The target was the quinol monooxygenase YgiN from Kineococcus, and the binder was a nanobody.

Target sequence: MSTPTAPGGPDGTNTYVLVVVLRARPGRAGQVLTRLHELAEVSLAEPGCLQYRVHRDVDDPATFALYEEWQDEAAWQRHDTGAQVVELLEALTPDLADPIAVRRLLPS

Starting nanobody sequence: EVQLVESGGGLVQAGGSLRLSCVASGITLGNGLVAWYRQPPGNERDWVATISGDRTIYADSVKGRFTVSRDNAKNTLYLQMNSLEPEDTATYYCWDYDNQIWGQGTLVTVSS

This is the structural model for those sequences.
Amino acid sequence: MSTPTAPGGPDGTNTYVLVVVLRARPGRAGQVLTRLHELAEVSLAEPGCLQYRVHRDVDDPATFALYEEWQDEAAWQRHDTGAQVVELLEALTPDLADPIAVRRLLPS
Amino acid sequence: EVQLVESGGGLVQAGGSLRLSCVASGITLGNGLVAWYRQPPGNERDWVATISGDRTIYADSVKGRFTVSRDNAKNTLYLQMNSLEPEDTATYYCWDYDNQIWGQGTLVTVSS
């Protein structure tokens, strides 16, 4: 049962949820995965990070998805614009086939 | 509305130069992450160069020949392409990370 009427608290959550999809260039999946784990470590240590999980696509070993949950949008924006995260994203760019895709999600 | 518009493409002989522009409207590029990609005919899109803040990074295939820059007063990203080779023939796109949008592309054809 979905009740999206009132945000706040764990059962009517106002958390900021997103999925980030990355596709590595041929032969670069290992380097991408390593950097994504580094990014996950950094992110989980940040105030307001509730979940940060790295997933590999079942059918394509070069495709990854990050599931992220943040206390609110402001917490995510501070993360996304922080120098440490920006540097990690820049380091990823040469190894990616596509630009990083970000999809914001609502509970359903 | 929000859009990115590339221009400056055209036909050029090998060894020549072109300067591409990407003008943003409805958004401010600022110091955000903005990138150039290219799609050669019949091939997948490839990353070319990225600018984020003061930092620039380049694909190995273009390093030393291409320079990305931006002019925040004009809300414009540039790609200076020198020593062009036939393999640089492609439609060139700019892409903005913050807004997750592409431009419509500008065609560069490098003749041998």

The site combined a helical surface on the target (D80, T81, V86, E87, L89, E90, T93 and P94) with a loop from A97 to I100 that led into a strand at A101 and V102. The target's R23 and R25 added positive charge to an otherwise acidic and nonpolar site. Residues are numbered sequentially along each chain, without an antibody numbering scheme. All structures and binding outcomes here were computed predictions, not experimental measurements.

Each variant was made from the parent, meaning the best design so far, and compared with it. In the first parent, the binder's CDR2 lay against the helix around the target's E90, while CDR3 and part of the framework met the loop and strand.

The first variant combined I57V in CDR2 with Y97L in CDR3 and scored far below the parent. The binder's I57 had rested on the target's E90, T93 and P94, while Y97 had hydrogen-bonded to the target's D80 and packed against I100 and V102. Both replacements were smaller, and leucine cannot form that hydrogen bond. The variant had no reliable placement on the target, and the two effects could not be separated.

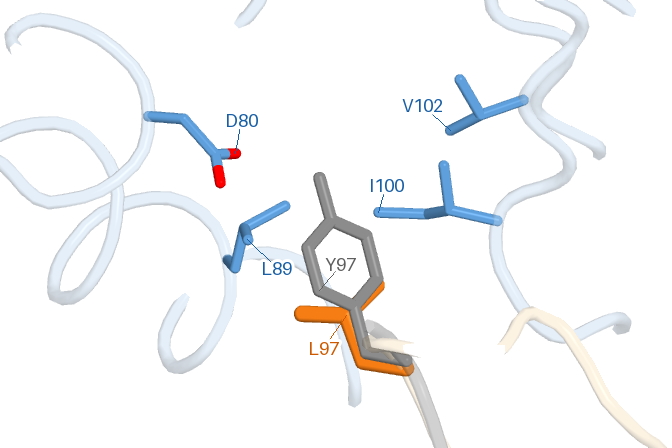
Y97L near the target's D80, L89, I100 and V102, with the old side chain in gray, the new one in orange and target residues in blue. In every panel, a dashed line is a polar contact in that particular model; the discussion ignores those that don't recur across predictions.

Pairing Y97L with D98P also gave a large predicted loss. The binder's D98 had sat close to the target's D80, so proline removed a likely repulsion between acids. However, proline also restricts the backbone, and the tyrosine's hydroxyl was again missing. The binding mode became uncertain, and either substitution could have been responsible.

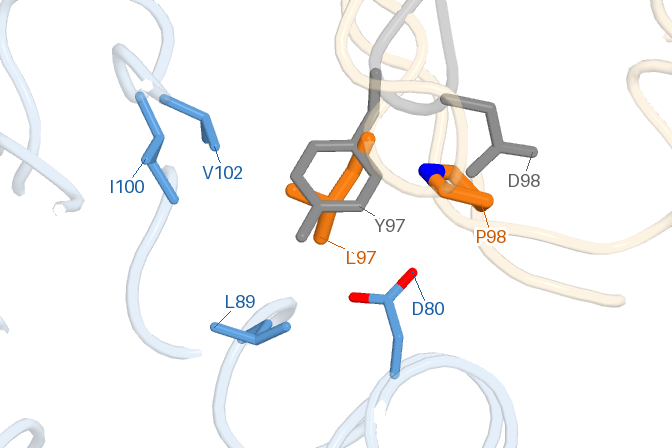
Y97L and D98P beside the target's D80, L89, I100 and V102.

Three CDR3 substitutions together, W95F, Y97K and Q100E, were predicted to impair binding severely. In the parent, W95 lay on the target's P99, Y97 reached D80, and the binder's Q100 hydrogen-bonded to the backbone of the target's I100 and V102. Glutamate keeps glutamine's shape but loses its side-chain hydrogen-bond donor. No dependable complex emerged to show which change mattered most.

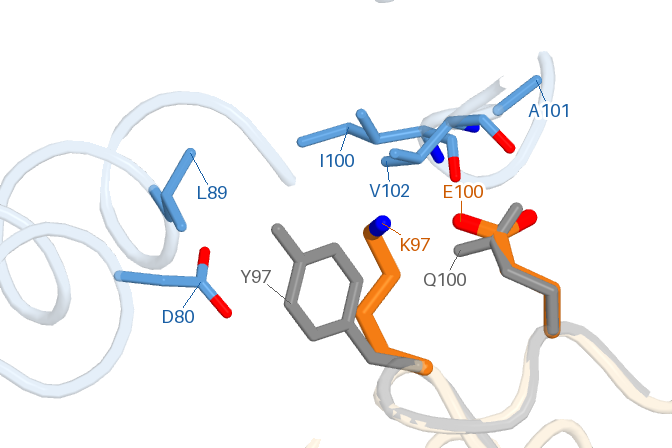
Y97K and Q100E laid onto the parent's pose, with the target's D80, L89, I100, A101 and V102.

T50Y, in CDR2, scored far below the parent. The small threonine had only grazed the target's T93, and with tyrosine the nanobody had no well-defined position. A large, rigid ring may not have fitted the space beside the helix.

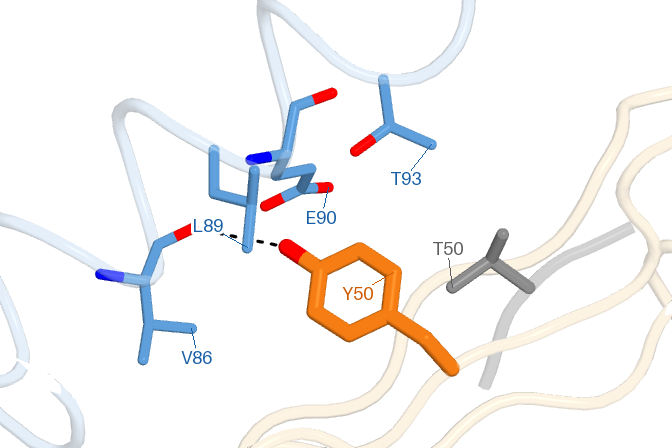
T50Y with the target's V86, L89, E90 and T93.

With R55N, the nanobody was predicted to bind more weakly. This CDR2 arginine had lain against the target's E90 and formed a salt bridge with it. Asparagine still touched E90 and hydrogen-bonded to it, but a neutral amide was apparently a poorer partner for the carboxylate. The binder's Y97 also lost its packing against the target's D80.

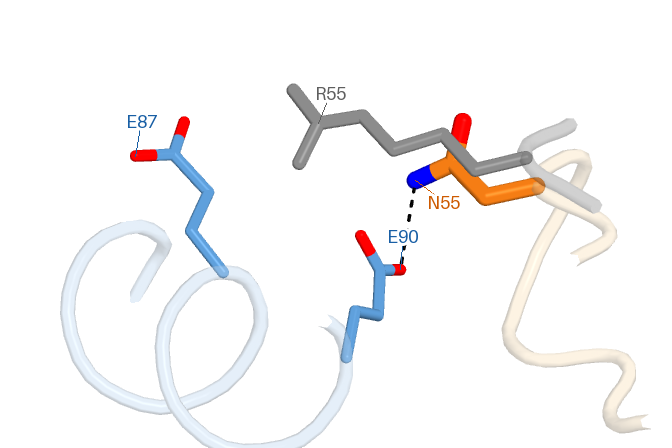
R55N next to the target's E87 and E90.

The combination of S52H, D98Y and Q100T brought a large predicted loss. The binder's S52 had hydrogen-bonded to the target's E90, D98 had been near D80, and Q100 had reached the backbone of I100 and V102. Two small side chains became rings, and threonine was probably too short to replace the glutamine. These remained only possible causes, since the variant could not be placed with confidence.

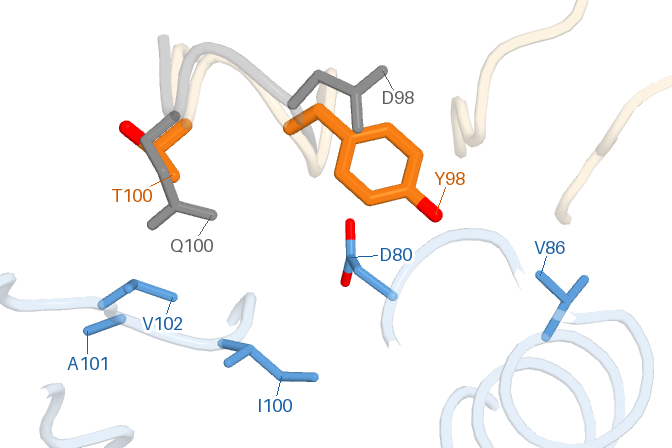
Q100T and D98Y with the target's D80, V86, I100, A101 and V102.

Y97K on its own scored below the parent. Lysine exchanged the tyrosine's hydrogen bond to the target's D80 for a salt bridge and lay along L89 and I100, but it no longer touched V102. The new charge pair did not make up for the change, perhaps because a flexible chain covered this partly nonpolar patch less well than a flat ring.

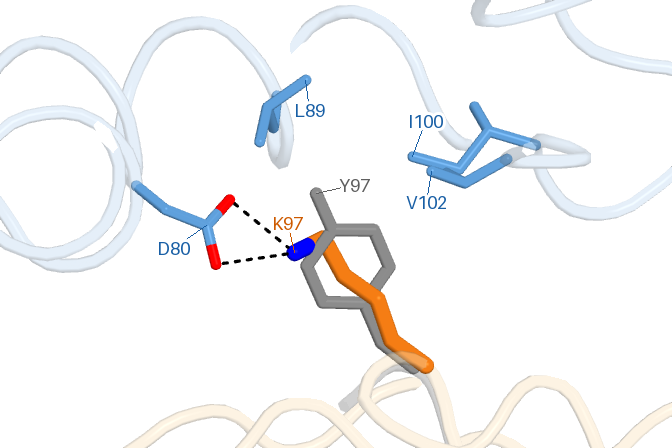
Y97K among the target's D80, L89, I100 and V102.

L33F, in CDR1, was predicted to improve binding. Leucine had made no lasting contact with the target, whereas phenylalanine reached L89 and E90. The larger ring probably filled a gap over the helix, where both leucine and the carbon stem of glutamate offer nonpolar surface. This variant became the parent.

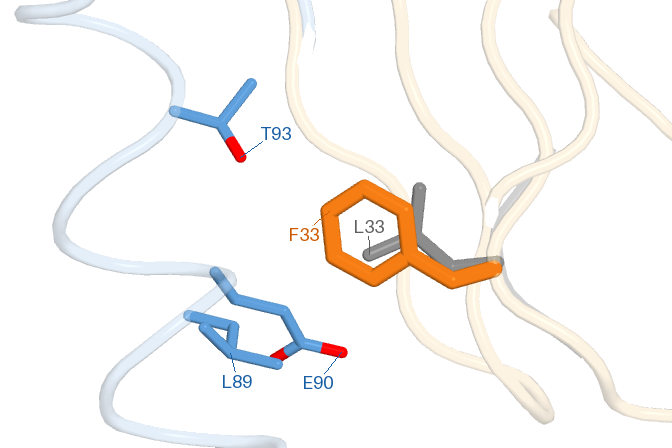
L33F facing the target's L89, E90 and T93.

Made alone in the new parent, W95F was predicted to be very harmful. The tryptophan had packed against the target's P99, and phenylalanine left no clear binding mode. Proline rings sit well on aromatic faces, but aromatic character alone was not enough here. The broader indole may have been needed to cover P99 or to support CDR3.

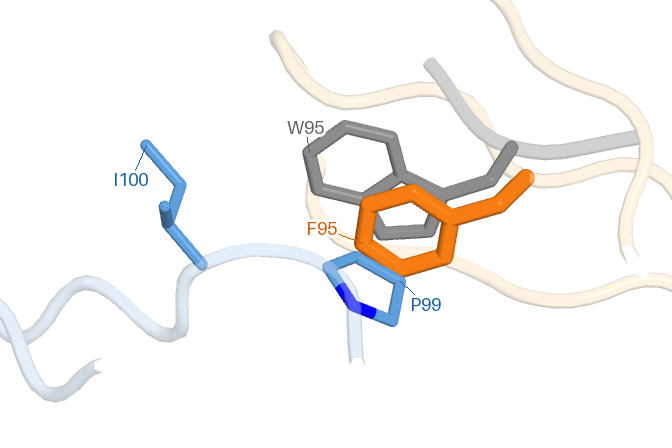
W95F beside the target's P99 and I100.

I57S together with D98N gave a predicted gain. Serine gave up the isoleucine's packing against the target's E90, T93 and P94, while asparagine removed the negative charge near the target's D80. Neither new side chain touched the target consistently. Relief of the repulsion was a plausible explanation, although neither substitution was tested alone. Both were carried into the next parent.

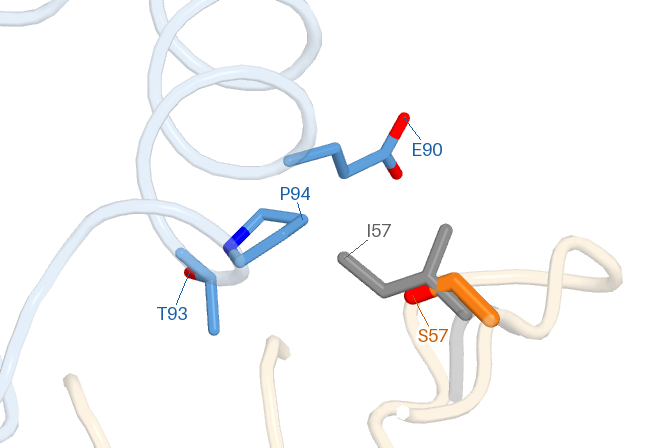
I57S with the target's E90, T93 and P94.

S52M with R55K scored far below that parent. The binder's S52 by now only brushed the target's V86 and E90, and methionine made fuller contact with V86. Lysine kept the positive charge at position 55 but lost the salt bridge to E90 and merely skimmed E87. The binder's F33 also came off E90, though Y97 gained contact with the target's I100. Weaker engagement of E90 may have caused the loss, whichever substitution brought it about.

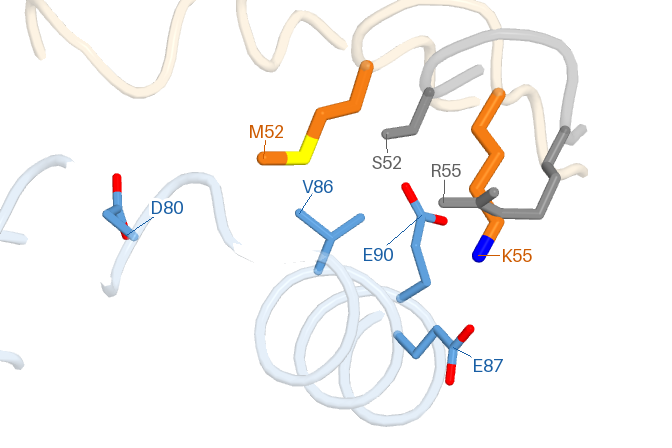
R55K and S52M near the target's D80, V86, E87 and E90.

T50L was predicted to be harmless but no real help, and it was not kept. Where threonine had scarcely reached the target's T93, leucine packed against both T93 and E90. At the same time the binder's F33 lost contact with E90, so one contact may simply have replaced another. Position 50 seemed to have room for a medium aliphatic side chain, though it had not accepted tyrosine in the starting design.

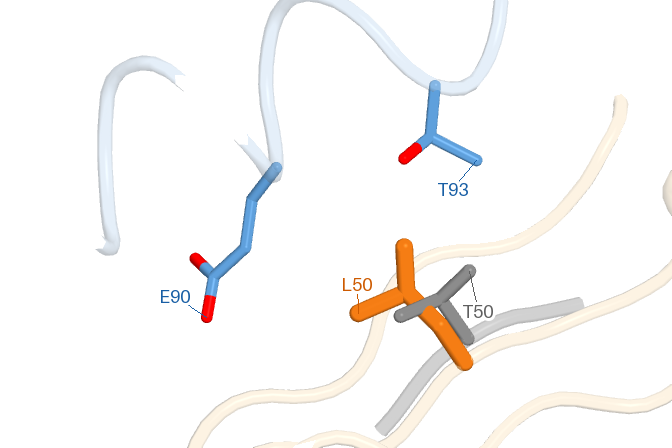
T50L beside the target's E90 and T93.

The R55Y variant was predicted to bind much more weakly. Tyrosine lay against the target's E87 and E90 and hydrogen-bonded to E87, but the salt bridge to E90 was gone. Elsewhere, the binder's W95 and Y97 gained contact with the target's I100, and Y97 left L89. Every replacement of R55 had removed the same salt bridge, which suggested that it was worth more than the new contacts.

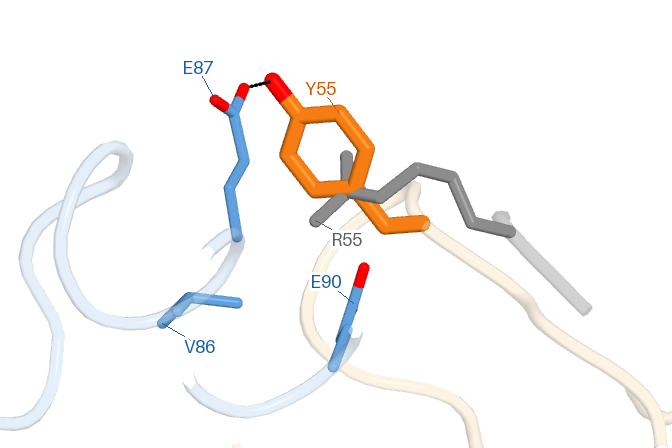
R55Y with the target's V86, E87 and E90.

N31P and G32I in CDR1, combined with Y97H in CDR3, scored above the parent. Positions 31 and 32 had made no stable contact with the target. Now proline lightly touched T81, isoleucine packed against D80, T81 and V86, and the binder's F33 extended onto V86. Histidine lost the tyrosine's hydrogen bond to D80 and its packing on D80, L89 and V102, resting on the target's I100 instead. Broader coverage of the helical surface by CDR1, perhaps stiffened by proline, was a likely source of the gain, but no variant isolated it. All three substitutions passed into the new parent.

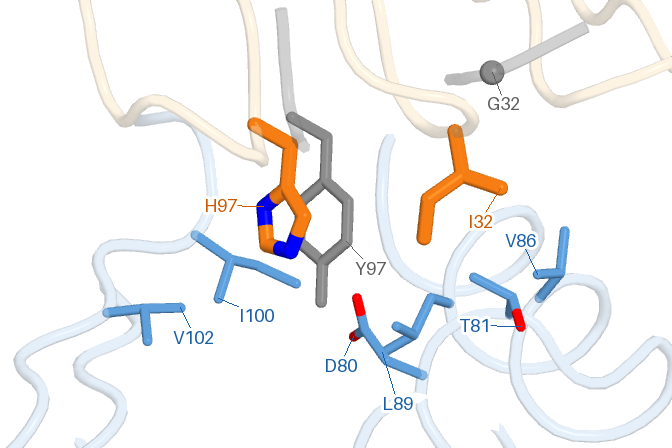
Y97H and G32I with the target's D80, T81, V86, L89, I100 and V102.

W95K produced a large predicted loss. It replaced the broad ring lying on the target's P99 with a narrow, charged chain, and no convincing complex was found. Like the phenylalanine result, this pointed to a need for tryptophan's size and shape.

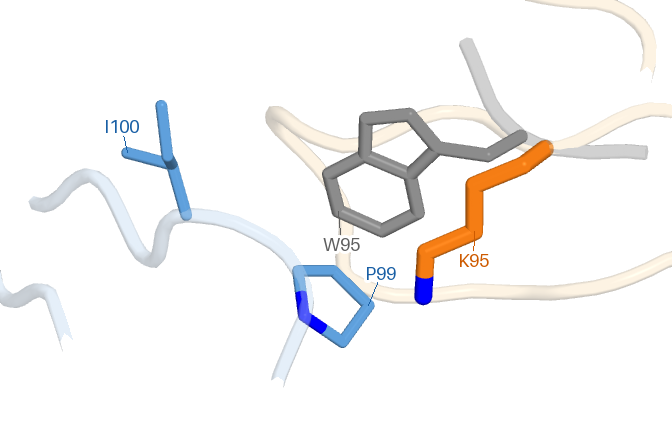
W95K next to the target's P99 and I100.

The reversion F33L scored about the same as the parent and was not adopted. Phenylalanine had covered the target's V86, L89 and E90, whereas leucine touched only L89, and the binder's S52 regained its hydrogen bond to E90. That bond, or the neighboring I32, may have made the ring less important. The value of a substitution evidently depended on the design around it.

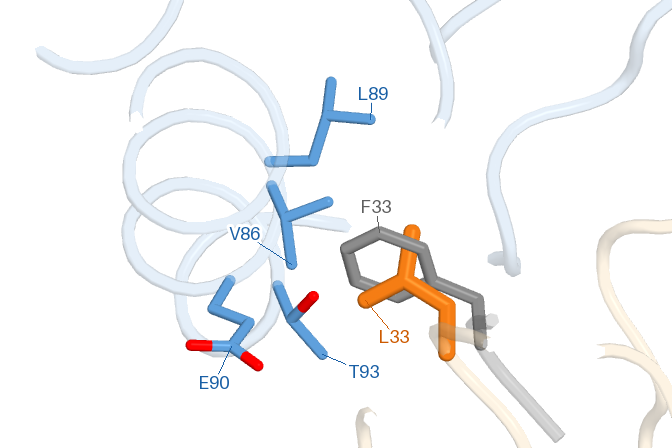
F33L facing the target's V86, L89, E90 and T93.

The best design overall therefore carried N31P, G32I, L33F, I57S, Y97H and D98N. It scored far above the starting nanobody, and its interface was modeled with confidence.

Final nanobody sequence: EVQLVESGGGLVQAGGSLRLSCVASGITLGPIFVAWYRQPPGNERDWVATISGDRTSYADSVKGRFTVSRDNAKNTLYLQMNSLEPEDTATYYCWDHNNQIWGQGTLVTVSS

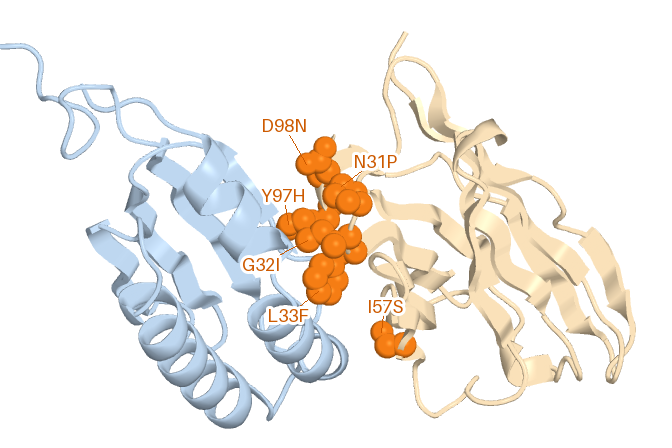
The final complex, with the target in pale blue, the binder in pale orange and side chains that differ from the start as orange spheres.

For this target, the predictions most clearly favored tryptophan at binder position 95, against the target's P99, and arginine at position 55, paired with the target's E90. The binder's Y37 and W102 also surrounded P99, W47 covered T93 and P94, and E44 and D46 formed salt bridges with the target's R23 and R25, although these framework positions were never varied. The binder's Q100 held the backbone of the target's I100 and V102. Variants that replaced it scored poorly, but always carried other changes.

Over the target's T81, V86 and L89, the predictions favored nonpolar side chains from CDR1: isoleucine at 32, following proline at 31, and phenylalanine or, in that setting, leucine at 33. They favored a ring with a polar group, tyrosine or histidine, at binder position 97. Serine at 57 and a neutral residue at 98 were favored as a pair. The changes they argued against were replacing W95, breaking the salt bridge from R55, putting a bulky aromatic ring at 50, and using lysine or probably leucine at 97. An acid close to the target's D80 also seemed best avoided.